The starting design was a nanobody modelled against the N-acetyltransferase YjaB, with its framework resting on a target helix and its long CDR3 reaching across neighbouring strands and loops.

Target sequence: MTVVLRAATAGDGAAVAEVYLRSYDTALPDVRRPHTDDEVREYIRHVVIPRGTTWVARAAGSVVGMMVLDGERLGQLYLDPAWRGRGIGDRFVALAKERSPDGLTLWTFQVNAPARRFYERHGFTPTQWTDGDNEEGEPDVRYDWRP

Starting nanobody: EVQLVESGGGLVQPGGSLRLSCAASGFTFSDELMYWVRQAPGKGLEWVATISKDGDETYYVDSVKGRFTISRDNAKKSLYLQMNSLRAEDTAVYYCARAFPFGLYHRRKSNWSKYRGQGTLVTVSS

All structures and binding effects described here were computed, not measured. Numbering runs sequentially along each chain rather than following an antibody scheme.

The binder's L33, Y35, W47, Y59 and F100 gathered around the helical stretch from target E42 to P50. Further along CDR3, L104 lay against target Y20, I44 and Q76, while R108 formed a salt bridge with target D140. Each mutant was compared with its parent, the best design up to that point.

## Mutant 1: R107->Y

The predicted binding outlook for R107->Y was strongly positive. This CDR3 arginine had made a backbone hydrogen bond with target E135, whereas tyrosine hydrogen-bonded to target R51 and leaned on R73. Nearby, binder G103 and L104 gained backbone bonds to target Q76, and binder Y105 left several aromatic partners. Removing a positive charge near two target arginines may have let the loop settle differently. This mutant became the parent.

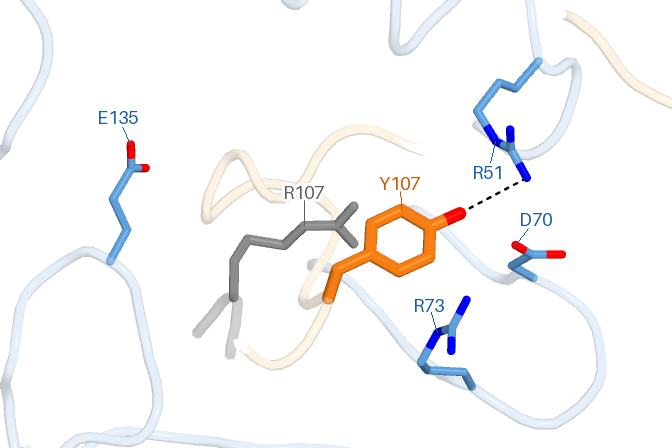
R107->Y, with the old side chain in gray, the new one in orange, and target R51, D70, R73 and E135 in blue. The close-ups each come from a single predicted structure, whose polar contacts are dashed; the text follows the consensus of the predictions, so the two can differ.

## Mutant 2: N111->E

With N111->E in place, predicted binding rose. Neither residue at this CDR3 position kept a steady hold on the target, so the contacts did not explain the gain. The mutation was carried forward.

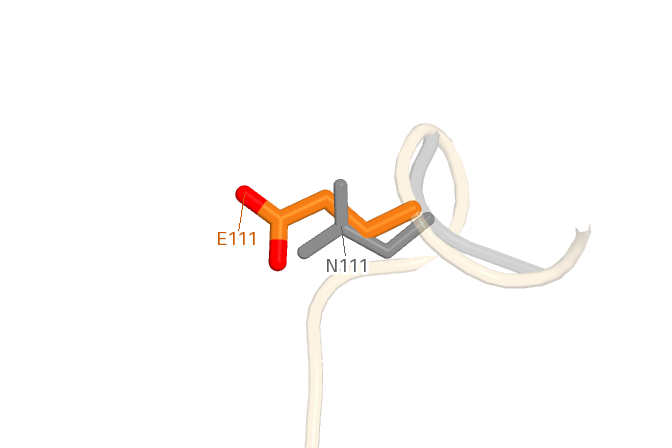
N111->E, with no target residue near enough to be drawn.

## Mutant 3: Y59->S

Binding-wise, the Y59->S mutant was predicted to be impaired. In CDR2, the tyrosine had covered target H46 and P50. Serine reached only H46, and binder L33 also lost touch with P50. A broad ring probably covered this helical surface better than a small polar group could, and Y59 stayed.

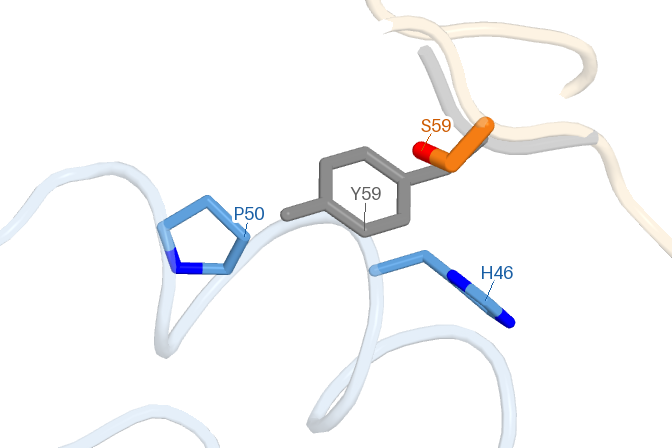
Y59->S beside target H46 and P50.

## Mutant 4: R108->G

Relative to the parent, R108->G lowered computed affinity. This CDR3 arginine had lain against target W107, hydrogen-bonded to the backbone of D133, and formed salt bridges with D133 and D140. Glycine only grazed D133. Losing both charge pairing and packing was a plausible cause, and the parent was kept.

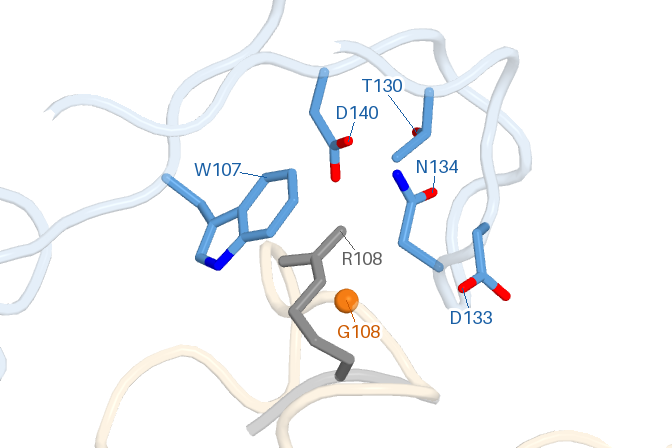
R108->G among target W107, D133 and D140.

## Mutant 5: R108->S

For R108->S, the computed call was worse binding. Serine still touched target W107 but made no salt bridges, and binder K109 lost its backbone bond to target D133. In this parent, a short neutral side chain apparently could not replace arginine, despite some new contacts elsewhere. The mutation was dropped.

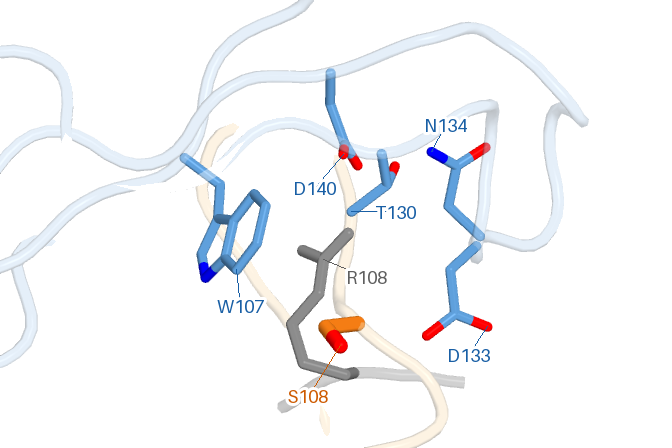
R108->S with target W107, D133 and D140.

## Mutant 6: F100->P

In summary, F100->P was a predicted improvement. Near the start of CDR3, phenylalanine had rested on target Y43, while proline sat against V47 and R51. Binder F102 gained a backbone hydrogen bond to target Y43 and contact with E135, although binder Y35 left target V47. Proline restricts the backbone, so it may have held the loop in a shape suited to the helix. The parent now carried R107->Y + N111->E + F100->P.

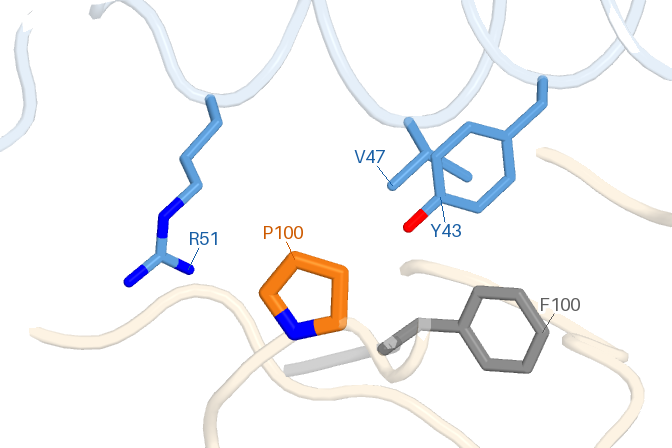
F100->P beside target Y43, V47 and R51.

## Mutant 7: H106->G

The modelled outlook for H106->G was neutral. The CDR3 histidine had touched the target strand at R73 and G75. Glycine instead made a backbone hydrogen bond to R73, while binder Y105 lost its bond to target T53. These changes may have roughly cancelled, and the parent kept H106.

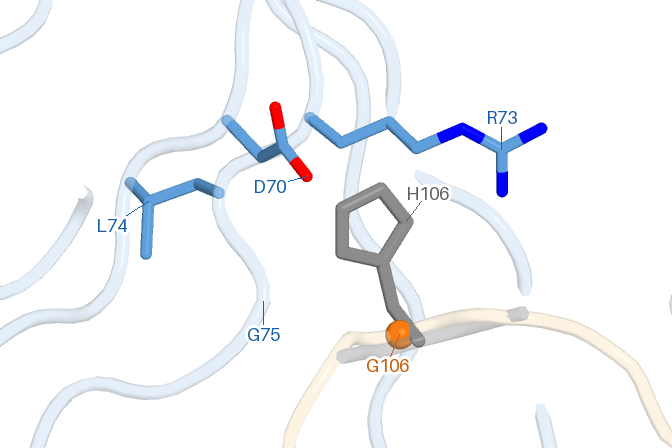
H106->G near target D70, R73, L74 and G75.

## Mutant 8: R108->G

With R108->G placed in the parent that now contained P100, predicted binding stayed about level. The salt bridges to target D133 and D140 and the packing against W107 disappeared again, and binder F102 lost its backbone bond to target Y43. The contacts did not explain why these losses were now tolerated. The cost of a mutation can depend on the rest of the loop, so one result need not transfer to another parent. R108 was retained.

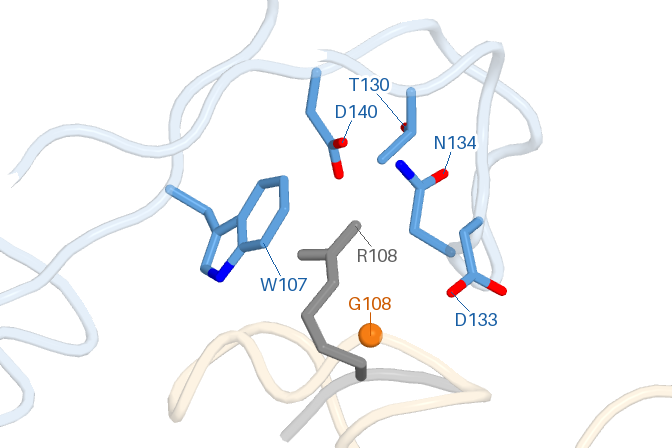
R108->G with target W107, T130, D133, N134 and D140.

## Mutant 9: Y105->F

In predicted binding, the Y105->F mutant was essentially unchanged. The CDR3 tyrosine had hydrogen-bonded to target T53 and the backbone of V48, while touching R51 and V68. Lacking the hydroxyl, phenylalanine nestled among target Y43, I44, V48, V68 and Q76. Hydrophobic packing may have offset the lost bonds, or those bonds may have mattered little. The parent stood.

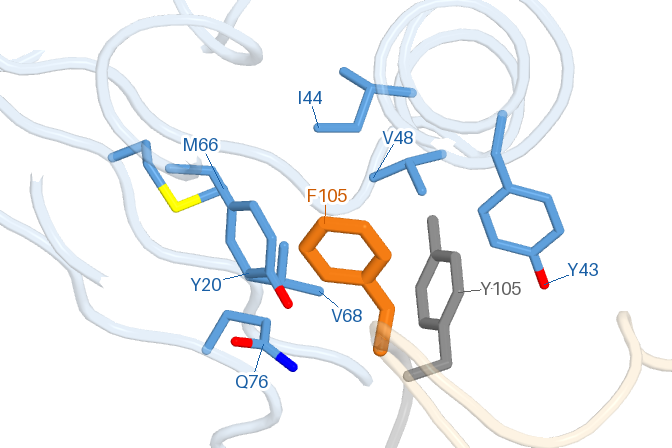
Y105->F among target Y43, I44, V48, V68 and Q76.

## Mutant 10: Y105->N

Against the parent, Y105->N kept expected affinity near baseline. Asparagine gave up the tyrosine's hydrogen bonds and packing, and merely brushed target R73, G75 and Q76. Together with the phenylalanine result, this suggested that neither hydroxyl nor ring was essential here. It was not carried forward.

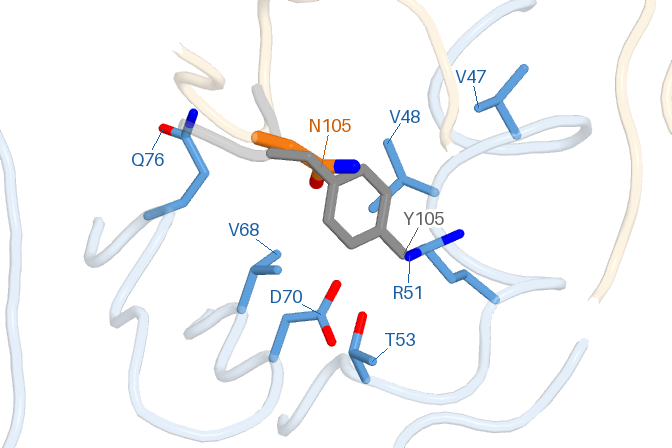
Y105->N near target V48, R51, T53, V68 and Q76.

## Mutant 11: L104->W

The computed call on L104->W was no real difference. Both CDR3 side chains fitted against target Y20, Y43, I44, V48 and Q76, though tryptophan lacked leucine's backbone bond to Q76. This largely hydrophobic patch seemed to accept extra bulk without rewarding it. Leucine stayed.

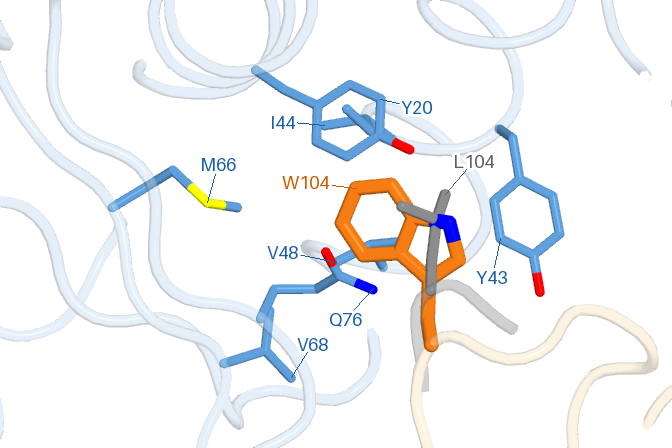
L104->W among target Y20, Y43, I44, V48 and Q76.

## Mutant 12: F102->Y

Overall, F102->Y was predicted to be a neutral change. Either ring at this CDR3 position met target H35, Y43 and E135, and the backbone bond to Y43 persisted. The added hydroxyl found no evident partner, which may be why it brought no advantage. The parent was unchanged.

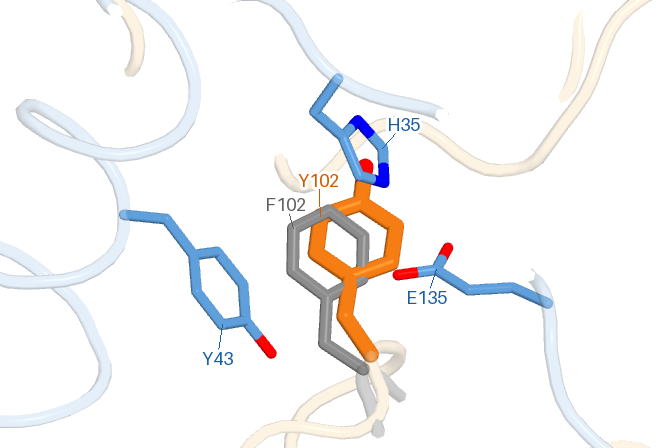
F102->Y beside target H35, Y43 and E135.

## Mutant 13: Y107->Q

For Y107->Q, the predicted binding outlook was neutral. Glutamine lost the hydrogen bond to target R51 and the contact with R73, forming nothing lasting in their place. The large earlier gain at this position therefore seemed to owe more to removing arginine than to adding tyrosine. Y107 remained.

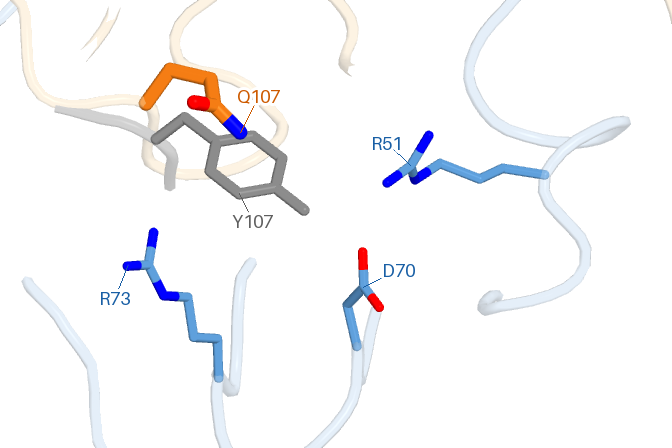
Y107->Q near target R51, D70 and R73.

## Mutant 14: Y107->H

With Y107->H in place, modelled binding held roughly level. Histidine made no bond to target R51 and only skimmed R73. Because histidine is usually uncharged, this again fitted the idea that avoiding a positive charge mattered most. The parent was kept.

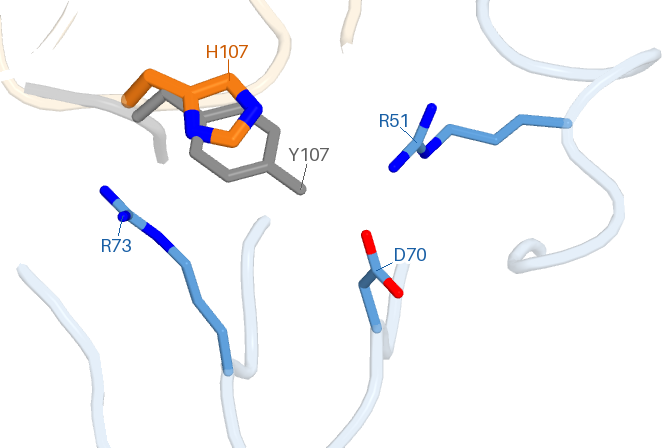
Y107->H near target R51, D70 and R73.

## Mutant 15: L104->T

Binding-wise, the L104->T mutant was computed to be about unchanged. Leucine had occupied the patch around target Y20, Y43, I44 and V48, while the smaller, more polar threonine made only glancing contact with G75 and Q76. The contacts did not explain why so much packing could be spared. The mutation was not adopted.

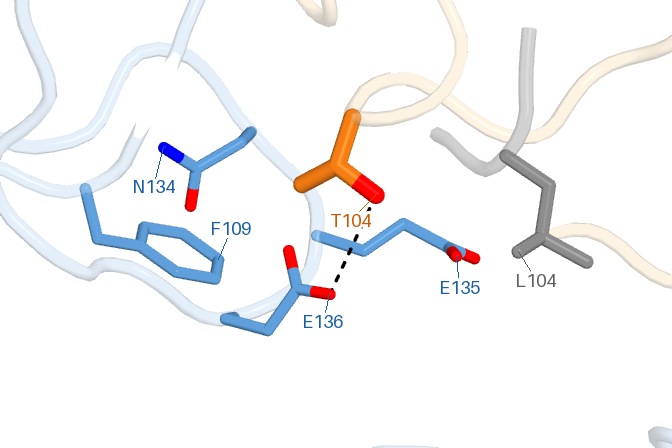
L104->T, with the old binder laid onto the new pose and target F109, N134, E135 and E136 drawn.

## Mutant 16: Y35->W

Compared with the parent, Y35->W lowered predicted affinity. The CDR1 tyrosine had hydrogen-bonded to target R51. Tryptophan instead pressed against target V47, and binder Y105 lost its bond to target T53. The larger ring lacks a hydroxyl to accept a bond from arginine, and it may also have disturbed the nearby CDR3. Y35 stayed.

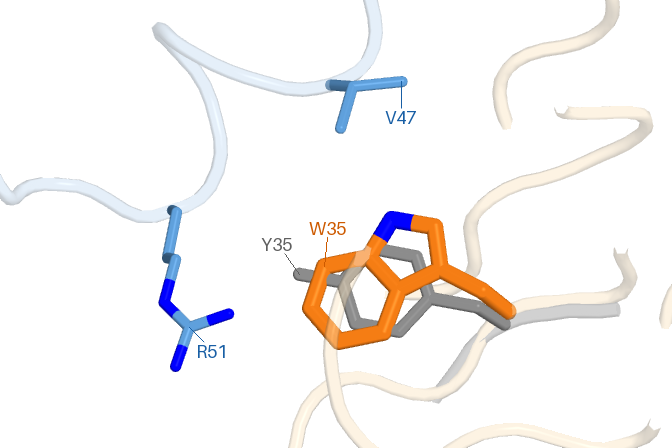
Y35->W beside target V47 and R51.

## The best design and what the predictions favored

The best design was mutant 6, carrying R107->Y + N111->E + F100->P. Its predicted binding was far better than that of the starting nanobody, and its interface was modelled with confidence.

Final nanobody: EVQLVESGGGLVQPGGSLRLSCAASGFTFSDELMYWVRQAPGKGLEWVATISKDGDETYYVDSVKGRFTISRDNAKKSLYLQMNSLRAEDTAVYYCARAPPFGLYHYRKSEWSKYRGQGTLVTVSS

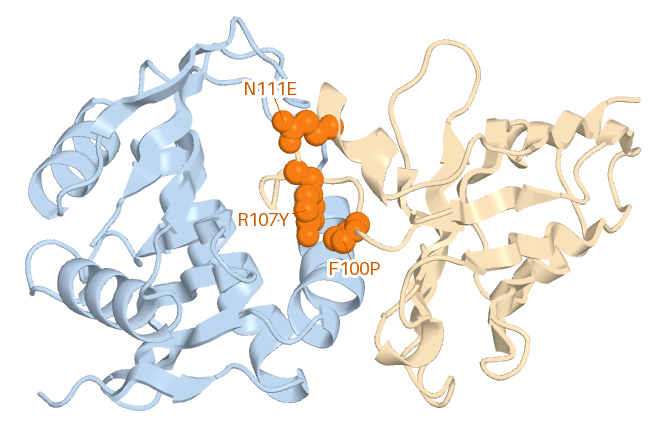
The whole final complex, with the target in pale blue, the binder in pale orange, and side chains that differ from the start as orange spheres.

Along the target helix, the predictions favored tyrosine over serine at binder position 59, covering target H46 and P50, and tyrosine over tryptophan at position 35, bonding to target R51. Binder L33 and W47 also lined this surface but were never varied. In CDR3, the predictions favored proline at 100, an uncharged residue at 107 near target R51 and R73, and glutamate at 111 for reasons the contacts did not reveal. Arginine was the safest choice at 108, facing target D133 and D140, although glycine was tolerated once P100 was present.

Binder positions 102, 104, 105 and 106 all touched the target, yet each accepted the single mutations tried with little predicted change. The things to avoid, by these predictions, were arginine at 107, a small side chain at 59, extra bulk at 35, and trimming R108 without checking the effect in the loop at hand.